Scientist: The target is a TonB C-terminal domain-containing protein from an unclassified Bacteroidota bacterium, possibly just one domain of it. The starting design is a 73-residue minibinder.

Target: MKYGLLFLFLMSFAVGQAQVNQQVRVDREASFPGGDEAMVAYIWQNLQPTEASKGNVIMGDIIVSVDILPDGRPENFVFLQKVGMGIDEQVQELLSKKTFVASIQNGIEVKMNIVLTIPIRARH

Starting binder: GPFDFFFPEGFASPSEQLSYALYLYYREGGPPLSEEEMRRIRERIVEALEEGPLTTEDIRRLVREVLEELARQ

Predicted structure:
Amino acid sequence: MKYGLLFLFLMSFAVGQAQVNQQVRVDREASFPGGDEAMVAYIWQNLQPTEASKGNVIMGDIIVSVDILPDGRPENFVFLQKVGMGIDEQVQELLSKKTFVASIQNGIEVKMNIVLTIPIRARH
Amino acid sequence: GPFDFFFPEGFASPSEQLSYALYLYYREGGPPLSEEEMRRIRERIVEALEEGPLTTEDIRRLVREVLEELARQ
């Protein structure tokens, strides 16, 4: 059985890989200023009814992926779930007007992709 | 007129309840809330939901009570 040196070599490689992963420190996640609940409140305050929403009850979630740049500008919106009725487009426009809190990794602002969930519970 | 935002009684998560609480507060002209204030409101909402569904008036009362408590500290 001459595998003890091979085992130690493989363990050294595994430790090296773990150390590389541990050197990336997320000091701050990207987020909407004030957090997700503040974001939802901001959207709800500023949504406008559309003709398509007239006489309807909306009970759904918008789920959208967005890149938050190092300067806090959001870009590259990808909708994973929509509610329709012209509401999704307004949500994107409202989010586009805000400067987000950028991610900090190892002391440096960096681009980070985040997923936002916006519950829509509304009638008109 | 604008949308009428609401939450389904008995089914809204604590996060949705906090979002609605902030919506009402800011719609009524409240100044920006701190992270501590929001966290305390969320905690109170979680506690209250254990006892049953919350009305809009319950949420207004909870927010007022939390902010009054923090103002005394």

Where does the binder sit?

Colleague: Its first helix lies against the target helix carrying E37, W44 and Q45. Its N-terminal loop runs beside target residues R121 to H124 and reaches a largely hydrophobic patch around L47, P49 and I87. All structures and binding effects here are computed, with no experimental test behind them.

Scientist: Binder R42, in the second helix, forms a salt bridge with target E37. Would the R42K variant bind more weakly or more strongly than the start?

Colleague: More strongly, the predictions say, so it becomes the incumbent, our best design so far. Lysine keeps the bridge, and binder Y26 gains contact with target Q45. Both side chains supply a positive charge, so the advantage may lie in a subtler difference of fit.

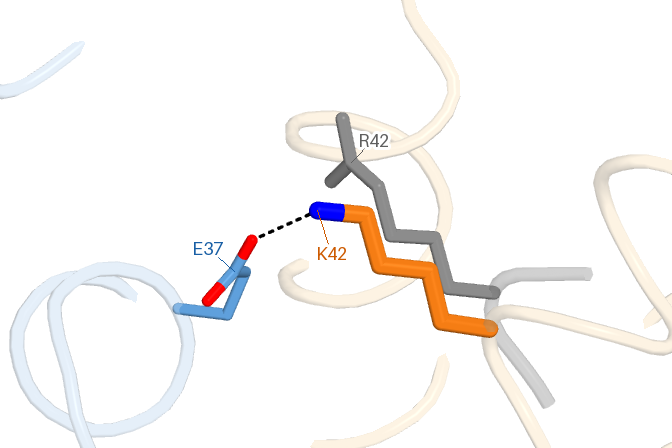
R42K beside target E37, with the old side chain gray, the new one orange and target residues blue. Only one of the repeated predictions is pictured each time, with dashes for its possible hydrogen bonds; a bond that most other predictions lack is treated as absent in the text.

Scientist: Binder F3, in the loop, nestles among target L47, P49, S53, I58, I87 and their neighbors. Would F3Y be expected to raise or lower binding?

Colleague: Neither, most likely, so the incumbent stays. Tyrosine keeps most contacts and hydrogen-bonds to target S53, but loses I58 and R123. The gain and losses may cancel.

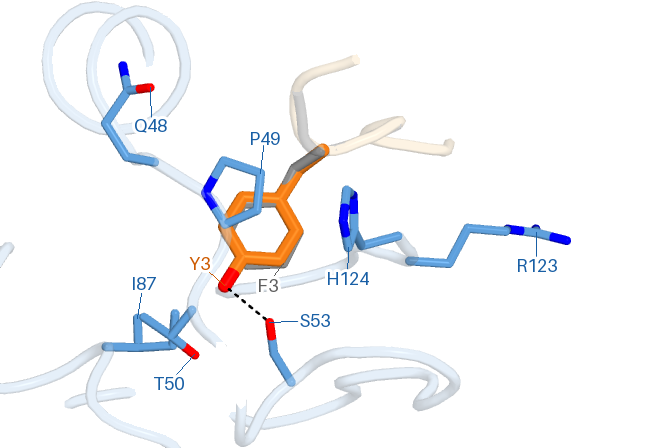
F3Y among target Q48, P49, S53, I87 and H124.

Scientist: Binder S19, in the first helix, touches target E37 and V40 and hydrogen-bonds to the E37 backbone. Does S19R make the association less stable?

Colleague: Yes, it is predicted to be far less stable, and no reliable bound arrangement emerges. Arginine might seem to suit a nearby glutamate, but it is probably too bulky where the helices meet so closely.

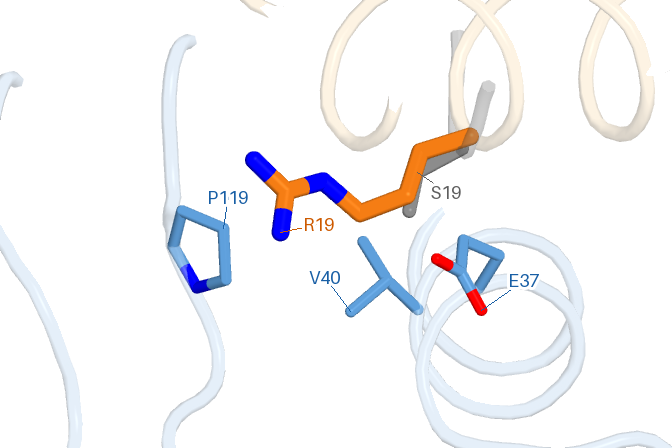
S19R with target E37, V40 and P119.

Scientist: Binder Y23, a turn further along, rests on target W44 and Q45. What would you expect Y23E to do to binding?

Colleague: Probably weaken it greatly. Glutamate still reaches both, plus target A41, while binder Y26 loses Q45. A charged carboxylate is presumably a poor substitute for a broad ring against tryptophan.

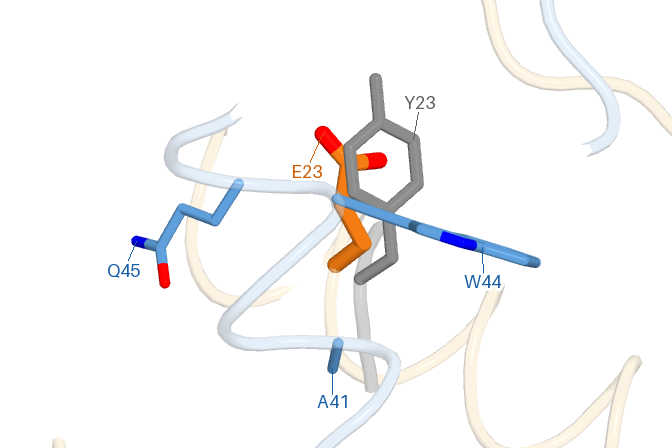
Y23E with target A41, W44 and Q45.

Scientist: The next variant pairs Y23K with G1L, at the binder glycine whose backbone hydrogen-bonds to target H124. Weaker than the incumbent, or stronger?

Colleague: Far weaker, by prediction, with no trustworthy placement on the target. The swaps cannot be separated, though the result fits the idea that binder position 23 prefers a ring to either charge.

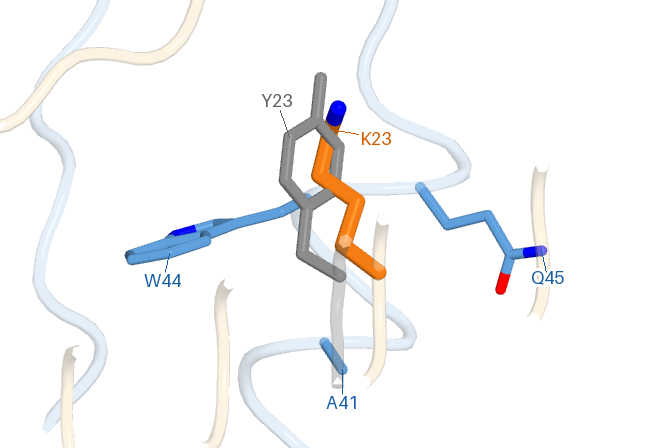
Y23K with target A41, W44 and Q45.

Scientist: Binder F7, in the loop, has no consistent contact with the target. Should F7I raise or lower binding?

Colleague: Raise it, according to the modelling, and this variant is the new incumbent. Isoleucine makes no lasting contact either, so the interface doesn't explain the gain. Its branched side chain might help shape the loop.

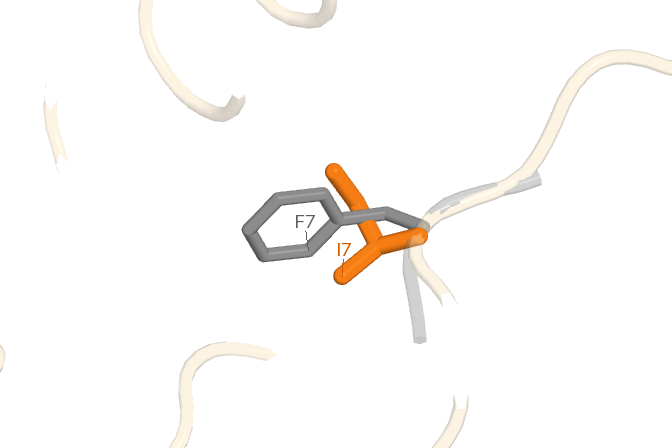
F7I, with no target residue near enough to draw.

Scientist: Binder F5 lies against target W44, L47 and A122, and binder L18, in the first helix, against target E37. Do F5M and L18E together destabilize the association?

Colleague: Yes, computed stability drops. Methionine keeps the same partners, but E18 puts a negative charge beside target E37. Among other shifts, binder D4 loses its salt bridge to target R123. Charge repulsion is a plausible cause, though F5M may contribute.

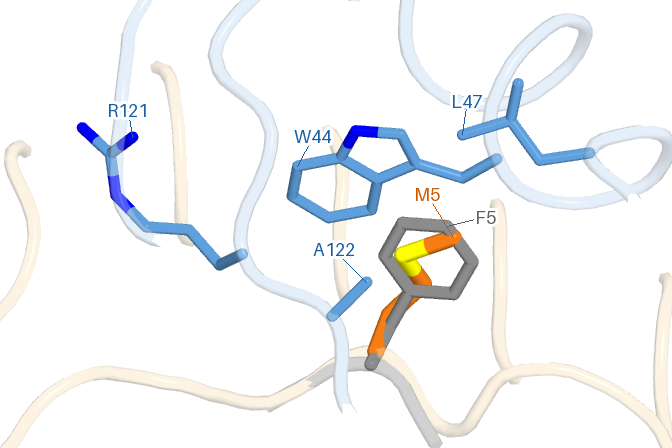
F5M with target W44, L47, R121 and A122.

Scientist: In the incumbent, binder D4 holds target R123 through that salt bridge and a backbone-to-backbone hydrogen bond. What should D4E do to binding, if anything?

Colleague: Probably nothing, so it isn't kept. Glutamate preserves both interactions, suggesting that either length of acid fits. A few contacts appear elsewhere, without predicted benefit.

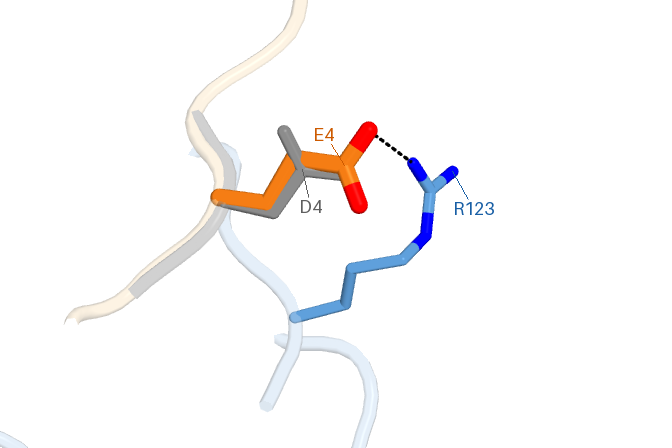
D4E beside target R123.

Scientist: Binder G1 has its bond to target H124, and binder R27 only grazes target Q45. Would a variant with G1S and R27Q be weaker or stronger?

Colleague: Probably neither, and the incumbent stands. S1 hydrogen-bonds instead to the backbone of target W44, Q45 and L47, while Q27 remains at the fringe. The binder's tip seems able to trade one resting place for another.

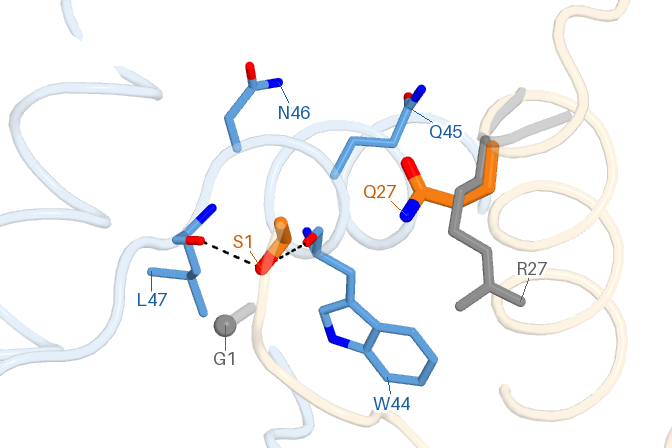
G1S and R27Q near target W44, Q45, N46 and L47, with the old binder overlaid on the new pose.

Scientist: Binder M38, in the second helix, sits against target G34. Would you expect M38F to raise or lower binding?

Colleague: Lower it, most likely. Phenylalanine only brushes target G34 and E37, and binder K42 loses its salt bridge. Glycine leaves the backbone exposed, and a flexible methionine may settle against it better than a rigid ring.

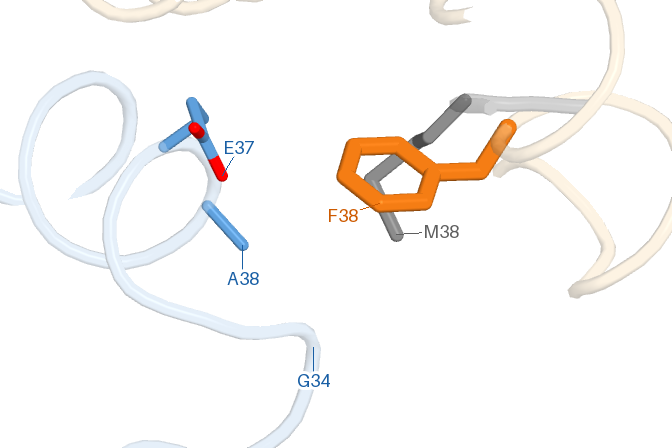
M38F with target G34, E37 and A38.

Scientist: Binder F6 covers target V57, M59 and R121 to R123, and its backbone bonds to that of R121. Binder Y20 leans on target W44. Do F6L and Y20N together make the complex less stable?

Colleague: Yes, in the prediction. L6 keeps only the backbone bond, and N20 hardly reaches W44. Both swaps give up aromatic packing, so either could be responsible.

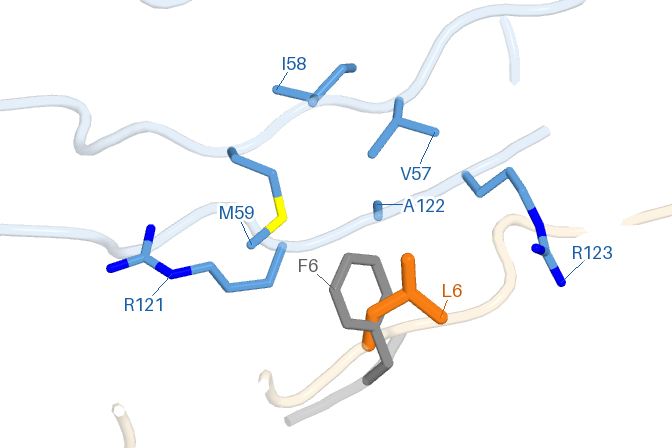
F6L with target V57, M59, R121, A122 and R123.

Scientist: Binder P8, in the loop, touches target M59 and R121, while binder A48, in the second helix, has no regular target partner. What would you expect from P8D with A48R?

Colleague: Probably stronger binding, and both swaps enter the incumbent. D8 touches only M59, with no salt bridge to R121, and R48 stays off the interface. Binder S19 gains target W44, while binder D4 loses its side-chain contacts with target R123. None of this clearly explains the gain or says which swap matters.

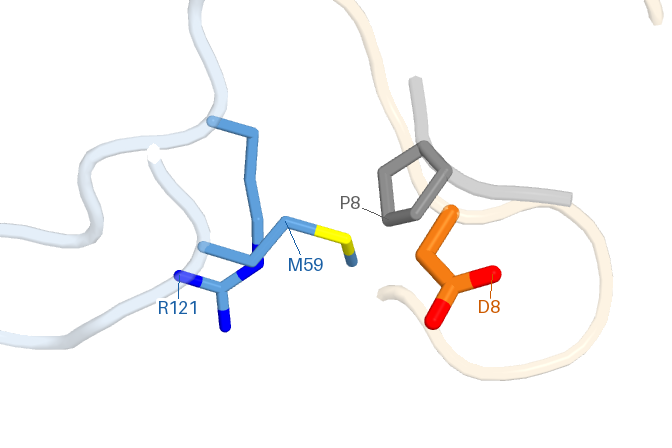
P8D with target M59 and R121.

Scientist: That leaves binder D4 with just its backbone bond to target R123. Would D4E in this setting bind more weakly or more strongly?

Colleague: Roughly equally, as predicted, so aspartate stays. Glutamate restores the salt bridge, while binder S19 loses target W44. The bridge apparently adds little, perhaps because water competes for both charges.

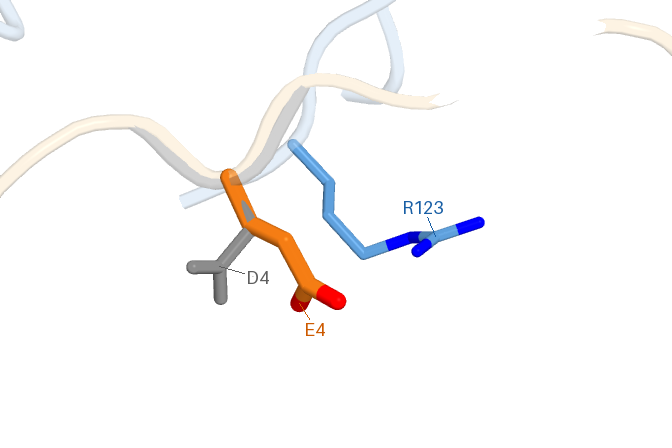
D4E beside target R123.

Scientist: Back to binder M38, against target G34. Should M38N raise or lower binding?

Colleague: Lower it sharply, the modelling suggests. Asparagine keeps no steady contact, and binder L22 loses target A41. Taken with M38F, this points to a need for a side chain that is long, nonpolar and flexible.

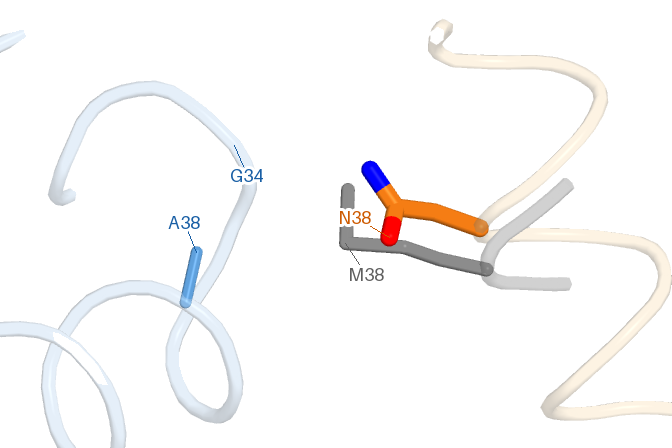
M38N with target G34 and A38.

Scientist: Binder F3 occupies the patch around target L47, P49 and I87, and binder Y20 meets target W44. Does combining F3L with Y20P reduce stability?

Colleague: Yes, predicted stability falls steeply, and the binder has no dependable position. Leucine may underfill the patch, and proline, lacking a backbone NH, may disrupt the first helix. Either could suffice.

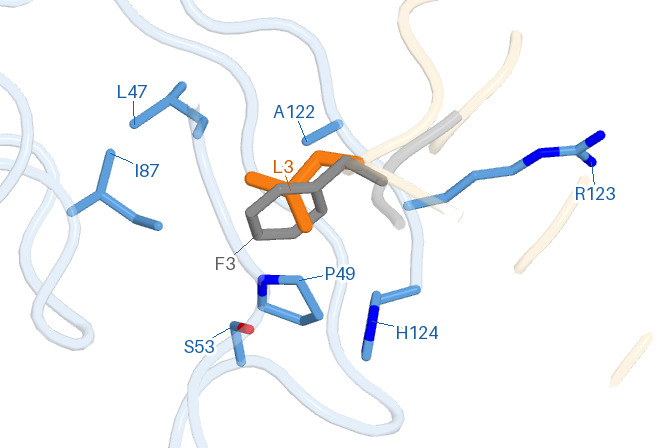
F3L among target L47, P49, S53, I87 and A122.

Scientist: Binder F5 contacts target W44, L47 and A122, and binder E35, in the second helix, skims target G34. What should F5L with E35W do to binding?

Colleague: Probably weaken it severely. The complex cannot be modelled with confidence, so the cause is uncertain. Leucine might cover too little of W44, or tryptophan might crowd the target loop.

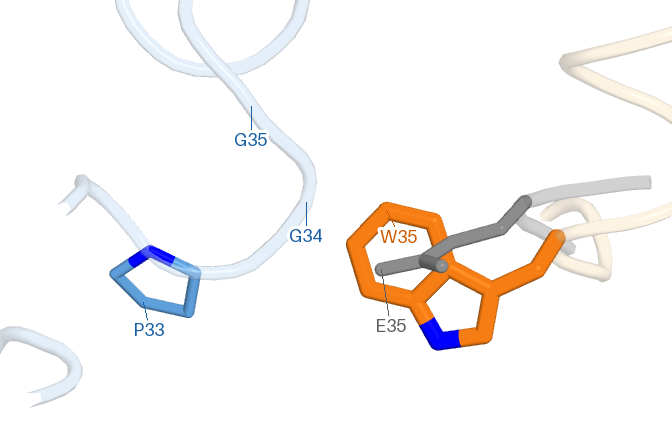
E35W near target P33, G34 and G35, with the variant overlaid on the earlier design's pose.

Scientist: Another variant combines E35Q, at that same edge, with F6V, at the binder ring spanning target V57, M59 and R121 to R123. Weaker or stronger?

Colleague: Weaker, most likely. V6 retains only its backbone bond and packing with R121, while Q35 just skims target G34 and G35. As with F6L, lost ring coverage is the natural suspect, though neither swap at position 6 comes alone.

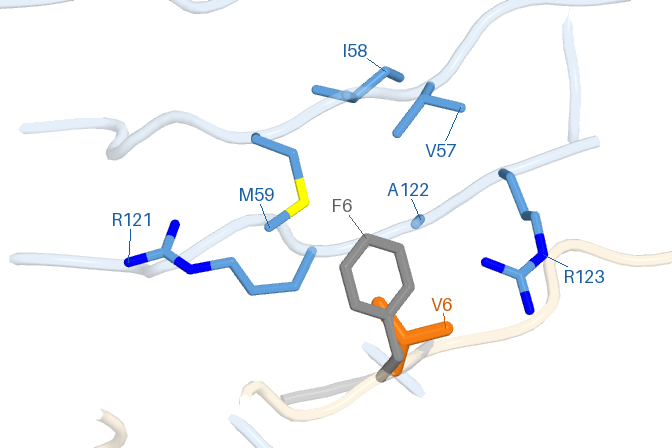
F6V with target V57, M59, R121, A122 and R123.

Scientist: Binder L18 rests on target E37. Would L18N be expected to raise or lower binding?

Colleague: Lower it, most likely. Asparagine still touches E37, but may cover its carbon chain less well or support the binder helix less. So the earlier drop with L18E and F5M may involve losing leucine as well as adding charge.

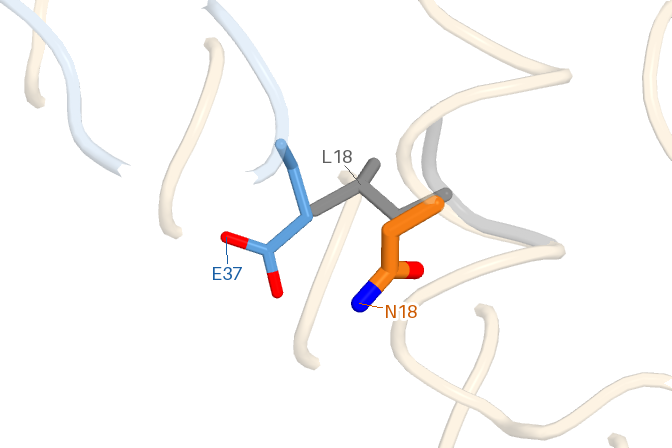
L18N beside target E37.

Scientist: Which design comes out best overall?

Colleague: The one carrying R42K, F7I, P8D and A48R. Its interface is modelled confidently, and its predicted binding is far stronger than the start's.

Final binder: GPFDFFIDEGFASPSEQLSYALYLYYREGGPPLSEEEMRRIKERIVERLEEGPLTTEDIRRLVREVLEELARQ

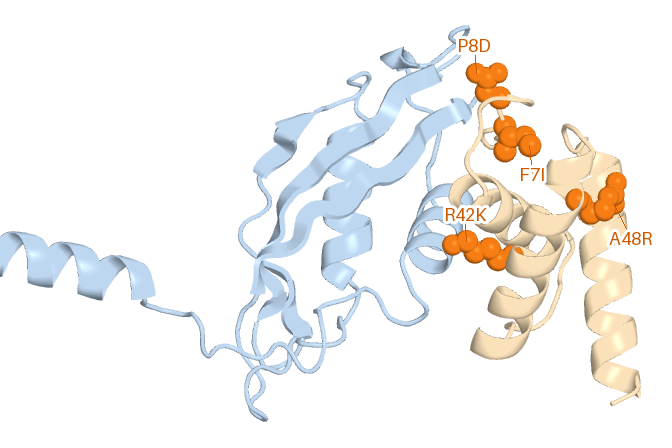
The final complex, with the target pale blue, the binder pale orange and side chains that differ from the start as orange spheres.

Scientist: What does this target want from a binder?

Colleague: The predictions favor an aromatic loop. Phenylalanine or tyrosine at binder position 3 fills the patch around target L47, P49 and I87. Phenylalanines at 5 and 6 cover target W44 and the strand around R121, though the evidence there comes from paired swaps. Backbone bonds from binder positions 4 and 6 align the loop, and either acid serves at 4. Isoleucine at 7, and D8 together with R48, are favored for reasons the contacts leave open.

In the binder's helices, they favor leucine at 18, a small residue at 19 and lysine at 42 around target E37. They also favor tyrosine at 23, and probably at 20, against target W44, and methionine at 38 against target G34. They argue against bulk at 19, charge at 23, polar residues at 18, a ring or short polar group at 38 and, more tentatively, proline in the first helix or smaller side chains in place of the contacting rings.